The target is the 16S rRNA (guanine(966)-N(2))-methyltransferase RsmD.

Target sequence: MRIISGRARGTKLYSPKNDNIRPTSDKIKESIFNILQPITPEAVVLDLFAGSGGIGLEFASRGAKKVYFVDNSRDSIDLIRKNIAKCRFEDQSIVMNLDFEAALSVARRDNIRFDYIFIDPPYAAFKNMQLMDRIFDDKLITDGGVIILEVEKDENPEFNKTGISLKEKIYGRTKIIIITGG

Starting minibinder sequence: DQERRLQELVDRAKAELERVRREAKSPSEFVEGVNAVEDRFIEAVRRETGDYGDDSLAEDLFAEALEEVERR

Predicted complex (target, then binder):
């Protein structure tokens, strides 16, 4: 996996040895960022199930001010830290070795509001109502912010929040859902 | 011919995408703008080809157009 654009363009990221950490493909990452670019100035980003950190580091390379990398796996955290160092983004990166619920609690406590939230949960049946309701109810996303959700192509998550817009893109067995509005 | 007309639709979509990049004030405004351009483009391709059952050509053309605009 490589950084596609920005200050660290071309940097090859360290990859998981046994693929217990499933990185987003370069093709899917490119497609996501084609829709998102340019990144809003001074962007604050959450990579909630960060894995290798590939998505969060792409945001950093494209000019994000601050990127929060969350994962509860020691292997993922070690990999994320190596990749942050390889890209030289230590000053823009906050690594949280926490489960996602604890990380969201810290974000609420510290009154952090994100411009972009990337969510790629490790389980097949994503319960988006609980997670998404919390993000909206705790005001973790800015008014003009964007949530990007990666799920399996057969998943059709439902959201209680009204006034949102969804755009779906399918790449093989992967579905990317981009959520705006609110 | 159809190939030339499809290229004209692609060129129009690229111009609209460039306008969205210049004018959007927030991440969600940008994404919504891109989505609106895509929806109009897919409908225009459907009308040009007469194919309302398979949007794969239109989606491929739009993805390439979007990638080209992003690279600039």
């Amino acid at each position: 996996m490589r950084i596609i654009s920005g200050r660290a363009r071309g940097t090859k990221l360290y990859s998981p040895k046994n693929d217990n950490i499933r990185p987003t493909s370069d093709k899917i990452k490119e497609s996501i960022f084609n829709i998102l670019q340019p990144i809003t100035p001074e962007a604050v980003v959450l990579d909630l199930f960060a894995g290798s950190g590939g998505i969060g580091l792409e945001f950093a390379s494209r000019g994000a001010k601050k990127v929060y990398f969350v994962d509860n796996s020691r292997d993922s955290i070690d990999l994320i830290r190596k990749n942050i160092a390889k890209c030289r983004f230590e000053d823009q990166s906050i690594v949280m070795n926490l489960d996602f619920e604890a990380a969201l609690s810290v974000a609420r406590r510290d009154n952090i509001r994100f411009d972009y939230i990337f969510i790629d949960p490790p389980y097949a049946a994503f319960k988006n109502m609980q997670l998404m309701d919390r993000i909206f109810d705790d005001k973790l996303i800015t008014d003009g912010g964007v949530i990007i959700l990666e799920v399996e192509k057969d998943e059709n998550p439902e959201f209680n929040k009204t006034g949102i817009s969804l755009k779906e893109k399918i790449y093989g067995r992967t579905k990317i859902i981009i959520i705006t509005g609110g | 011919d159809q190939e030339r007309r499809l290229q004209e639709l692609v060129d129009r979509a690229k111009a609209e995408l460039e306008r969205v990049r210049r004018e959007a004030k927030s991440p969600s405004e940008f994404v919504e703008g891109v989505n609106a351009v895509e929806d109009r483009f897919i409908e225009a391709v459907r009308r040009e080809t007469g194919d309302y059952g398979d949007d794969s050509l239109a989606e491929d053309l739009f993805a390439e157009a979007l990638e080209e605009v992003e690279r600039r």

All structures and binding changes described here are computational predictions, untested by experiment.

## V31L

The first mutant enlarges V31, a residue in binder helix 2 that rests against target I35, V146 and T180. Predicted binding is reduced, and the starting design remains the running best. The mutant cannot be placed reliably on the target, but the space may suit a compact valine better than a longer leucine.

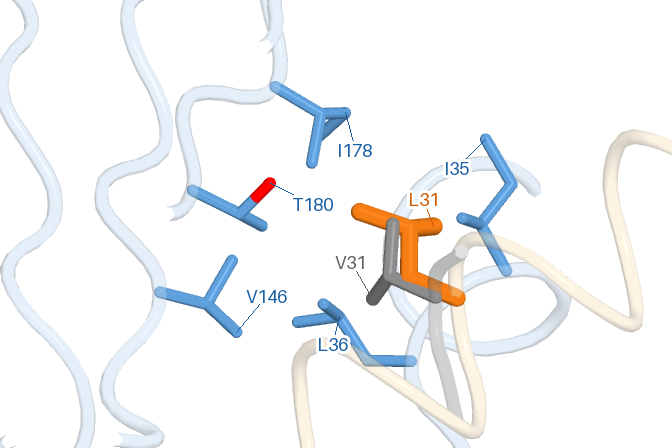
V31L beside target I35, V146 and T180, with the old side chain in gray, the new one in orange and target residues in blue. Each close-up shows one of several predicted models, with close polar atoms joined by dashes; the text counts only contacts that most of the models share.

## P27A

Binder P27, at the start of helix 2, lies against target T40, Y116 and G144. Substituting alanine reduces predicted binding. No dependable complex emerges, although a plausible cost is the lost contact surface and rigidity of the proline ring.

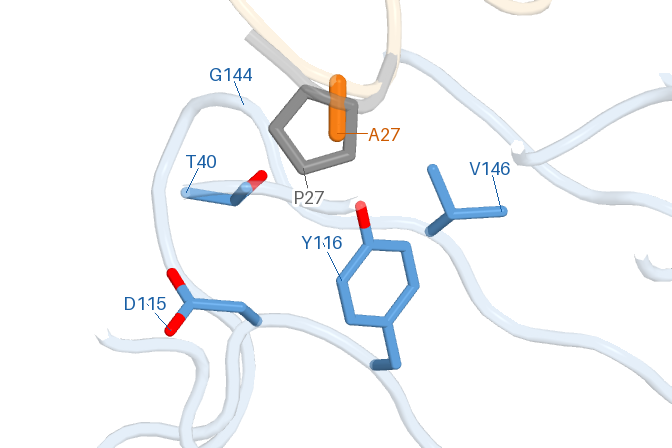
P27A with target T40, Y116 and G144.

## F30R/V34R

Arginine replaces both F30, which contacts target I35, L36, Q37 and P38, and its helix 2 neighbour V34, which only grazes target I35. Predicted binding is reduced, and the new contacts are uncertain. Charged groups probably suit this largely nonpolar patch poorly, but the effects of the two substitutions cannot be separated.

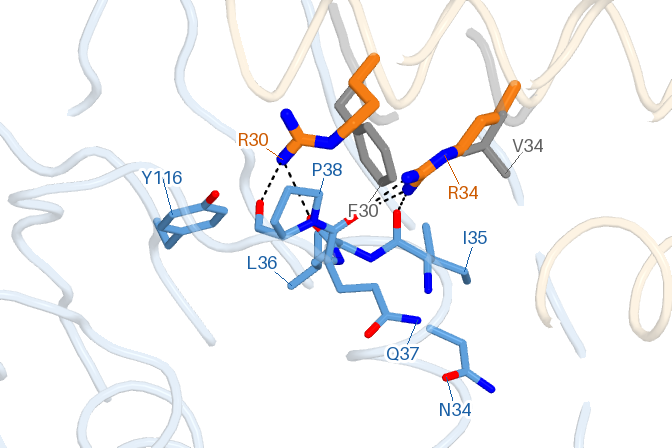
F30R/V34R alongside target N34 to P38.

## E67A

In binder helix 3, E67 sits close to another acidic residue, target E30. With alanine in its place, predicted binding is improved, and this mutant becomes the running best. A67 makes only marginal contact with target N34, so the gain probably comes from relieving repulsion between negative charges.

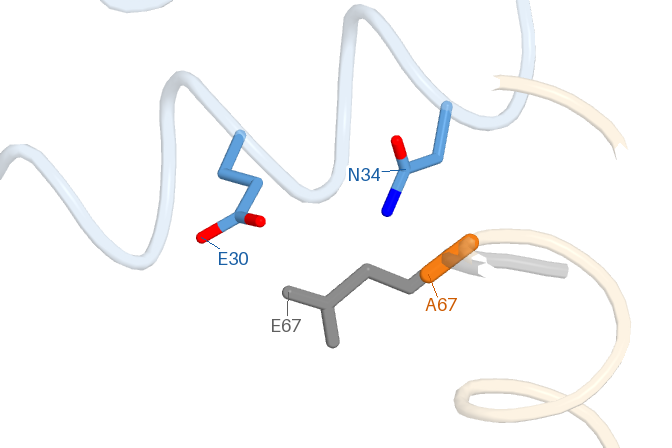
E67A with target E30 and N34.

## F30P/E32D

On the E67A background, this mutant alters binder F30, which lies along target I35 to P38, and binder E32, which hydrogen-bonds to target T180. Predicted binding is greatly reduced, with no reliable model of the complex. Proline within a helix tends to disrupt it, and the shorter aspartate may not reach T180. Either or both could be responsible.

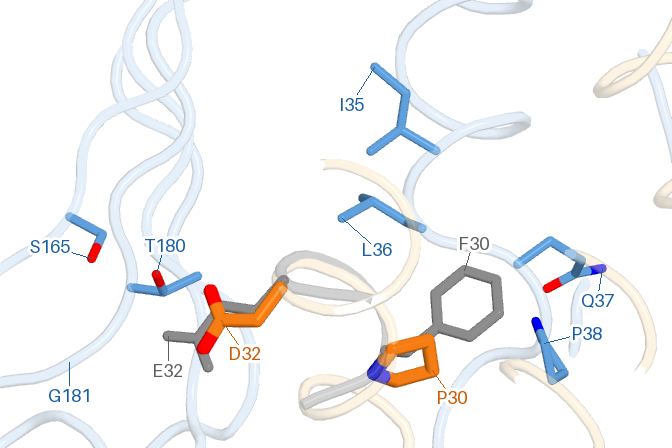
F30P/E32D superimposed on the earlier design's pose, with target I35 to P38 and T180.

## P27K

Lysine replaces binder P27, which in the running best nestles among target T40, Y116, G144 and V146. The result is a large reduction in predicted binding. The new contacts are unresolved, but a long, charged side chain is likely to fit badly where a small nonpolar ring sat.

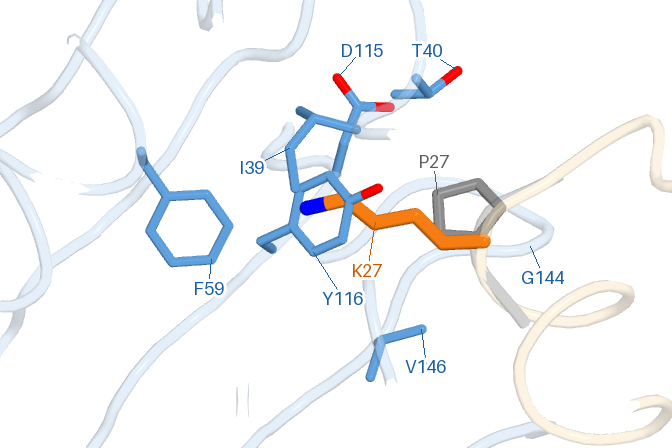
P27K overlaid on the earlier design's pose, with target T40, Y116, G144 and V146.

## A67Y

Binder A67, which just brushes target N34, becomes tyrosine. Predicted binding is reduced, so alanine stays. The ring's position is uncertain. Since tyrosine also lacks the original negative charge, its bulk may be the difficulty.

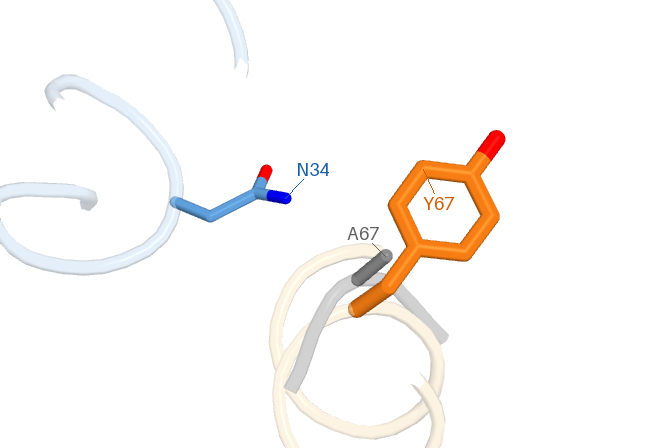
A67Y next to target N34.

## E38D

E38 in binder helix 2 forms salt bridges with K167 and K169 on a target strand. Exchanging it for aspartate reduces predicted binding. There is no trustworthy structure to inspect, but because the charge is conserved, the result suggests that glutamate's extra methylene helps it reach the lysines.

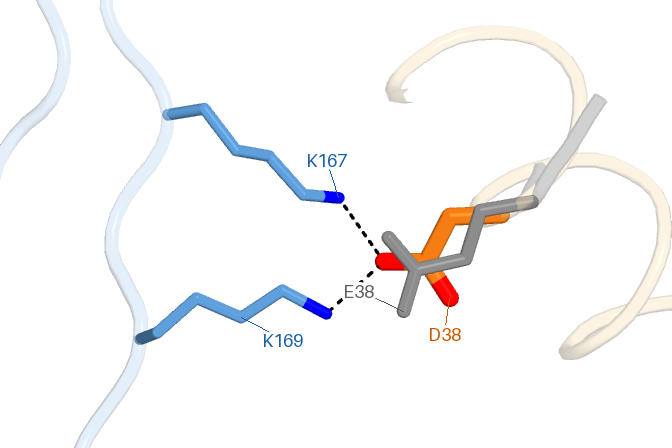
E38D with target K167 and K169.

## P27V/D39Y

Valine replaces binder P27, in contact with target T40, Y116, G144 and V146, while tyrosine replaces binder D39, a salt-bridge partner of target K167. Predicted binding is sharply reduced, and the binding mode is unclear. A poorer fit at the start of the helix and the loss of a charge pair could both contribute, though this mutant alone cannot distinguish them.

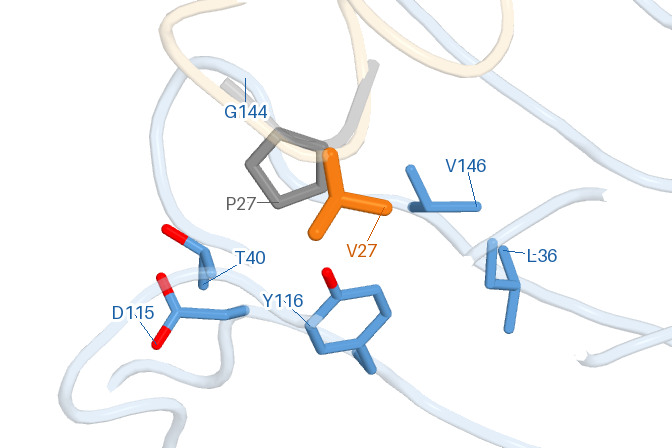
The P27V substitution mapped onto the earlier design's pose, with target T40, Y116, G144 and V146.

## S28N

Asparagine replaces S28 of binder helix 2. The serine touches target T180 and hydrogen-bonds to the backbone of target G144 through both its own backbone and its hydroxyl. Predicted binding is reduced. Although the mutant's placement is uncertain, an amide may be too large for such a close approach to the target loop.

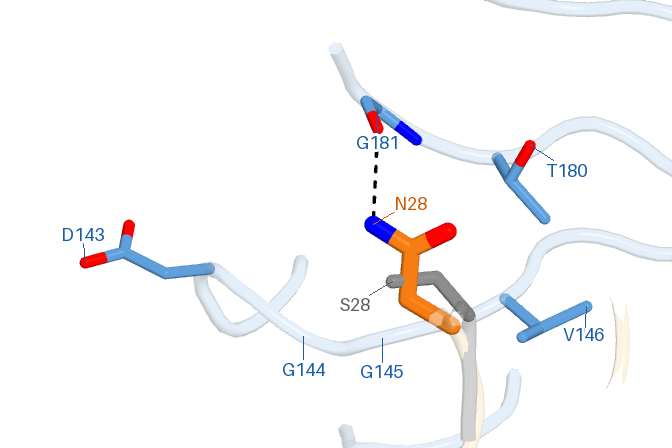
S28N with target G144, G145 and T180.

## S28Y

The same serine, set against target G144 and T180, now becomes tyrosine. Again predicted binding is reduced, without a well-defined complex. Tyrosine keeps a hydroxyl but carries it at the far end of a ring, probably too distant to reproduce the serine's hydrogen bond.

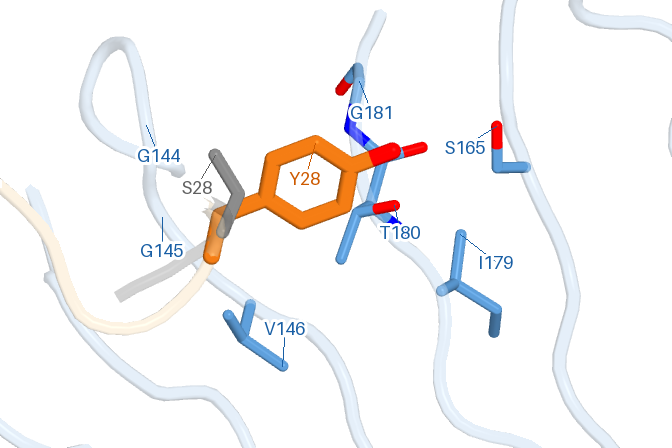
S28Y superimposed on the earlier design's pose, with target G144, G145 and T180.

## D39Y

Here D39, the helix 2 aspartate paired with target K167, is changed to tyrosine on its own. Predicted binding is reduced. The new contacts cannot be assigned, but loss of the salt bridge is the likely cause. The larger reduction for P27V/D39Y suggests that P27V adds a penalty in that pair.

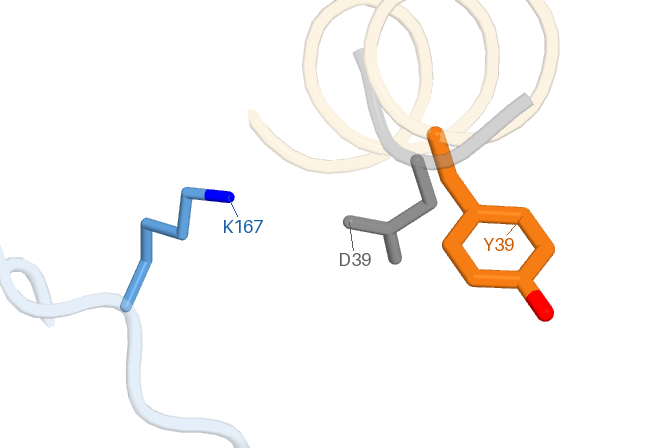
D39Y beside target K167.

## F30L

Leucine replaces binder F30, whose ring lies across target I35, L36, Q37 and P38. Predicted binding is greatly improved, making F30L/E67A the running best.

L30 retains contact with target L36 and Q37. Elsewhere, R21 in binder helix 1 gains a hydrogen bond to the backbone of target Q37, and binder E70 comes against target N34. A smaller side chain may let the neighbouring helices settle more favorably on the target. Unlike the arginine and proline tried here in double mutants, leucine is both nonpolar and well suited to a helix.

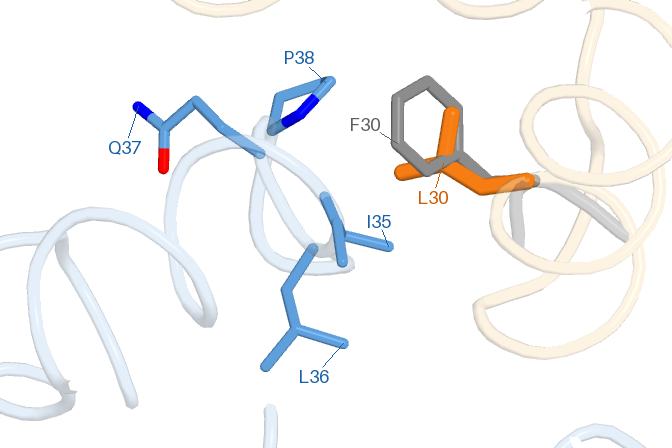
F30L with target I35, L36, Q37 and P38.

## A58V/E70A

Both substitutions lie in binder helix 3. A58 has no persistent contact with the target, whereas E70 touches target N34 and Q37 and forms a salt bridge with target R62. Predicted binding is improved, and both join the running best.

V58 still makes no stable target contact. A70 loses the salt bridge, stays against N34 and hydrogen-bonds to Q37 through its own backbone. That bond may help, as might an effect of valine within the binder, but the contacts do not fully explain the gain, and neither substitution is tested alone.

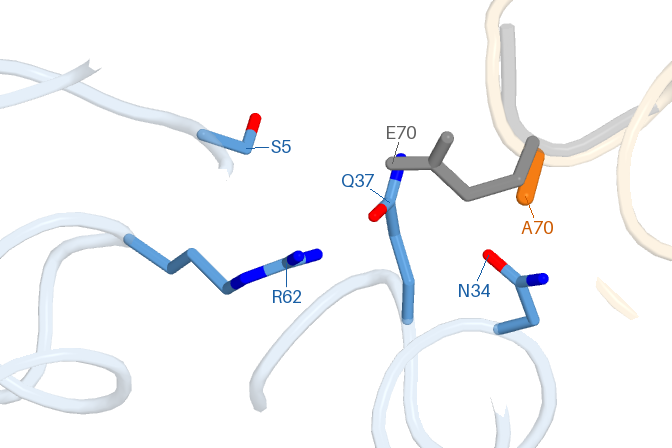
The E70A substitution with target N34, Q37 and R62.

## P27Q/S28T

This mutant changes adjacent binder residues. P27 now contacts target T40, Y116 and V146, while S28 hydrogen-bonds to the backbone of target G144 and G145 and touches T180. Predicted binding is strongly reduced, and no convincing bound arrangement is found. Both replacements are larger and may crowd the target loop, although their individual shares are unknown.

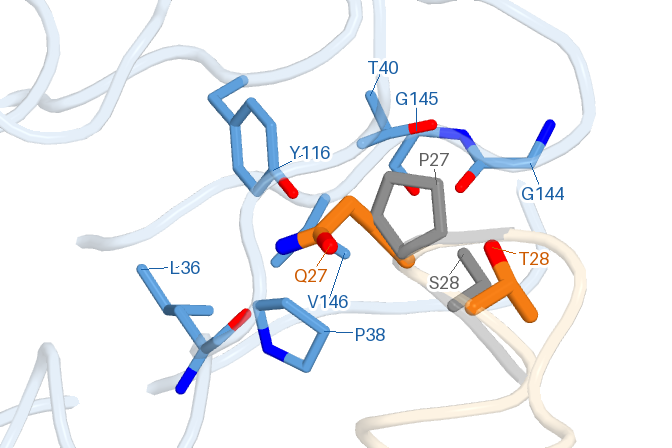
P27Q/S28T overlaid on the earlier design's pose, with target T40, Y116 and G144 to V146.

## A70V

Valine replaces binder A70, which touches target N34 and bonds through its backbone to target Q37. Predicted binding is essentially unchanged, so the running best keeps alanine. V70 preserves the N34 contact but not the hydrogen bond. Either the added nonpolar surface compensates, or the bond contributes little.

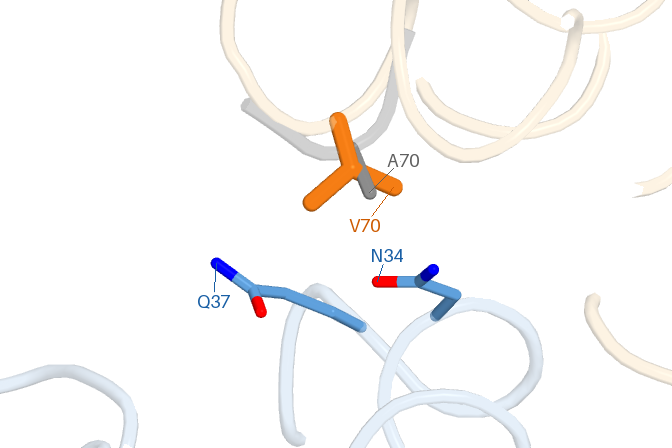
A70V with target N34 and Q37.

## The final design and the target's preferences

The best design overall is F30L/A58V/E67A/E70A. Its predicted binding is greatly improved over the start, and its interface is modelled with confidence.

Final sequence: DQERRLQELVDRAKAELERVRREAKSPSELVEGVNAVEDRFIEAVRRETGDYGDDSLVEDLFAEALAEVARR

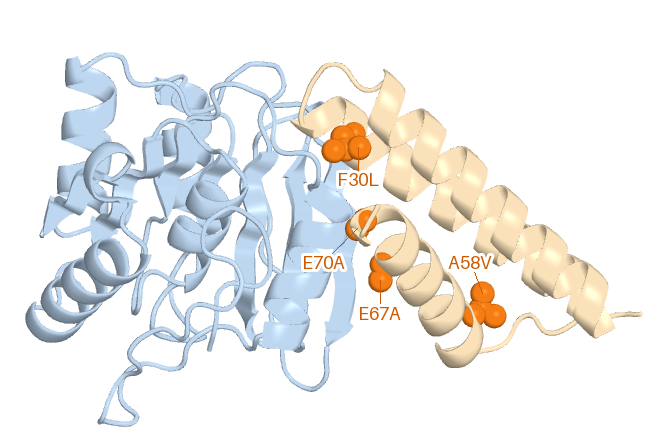
The whole final complex, with the target in pale blue, the binder in pale orange and side chains that differ from the start as orange spheres.

Binder helix 2 carries most of the interface. At its start, the predictions favor proline at 27, against target T40, Y116 and V146, and serine at 28, bonded to the backbone of target G144 and G145. Further along, they favor nonpolar side chains of modest size: leucine at 30 against target L36 and Q37, and valine at 31 against target V146, I178 and T180. Target K167 and K169 are best met by acidic residues, with glutamate's reach at 38 and aspartate at 39. The final design also retains binder E32 against target T180, R21 against target Q37 and P38, and L66 against target N34 and I35, although their separate contributions are untested.

On helix 3, the predictions favor a small, neutral residue at 67 and accept either alanine or valine at 70. They argue against replacing P27, enlarging S28 or V31, shortening E38, exchanging D39 for a neutral aromatic residue, or placing an acid or a bulky ring at 67. Arginines at 30 and 34 and proline at 30 also appear unfavorable, though that evidence comes only from double mutants.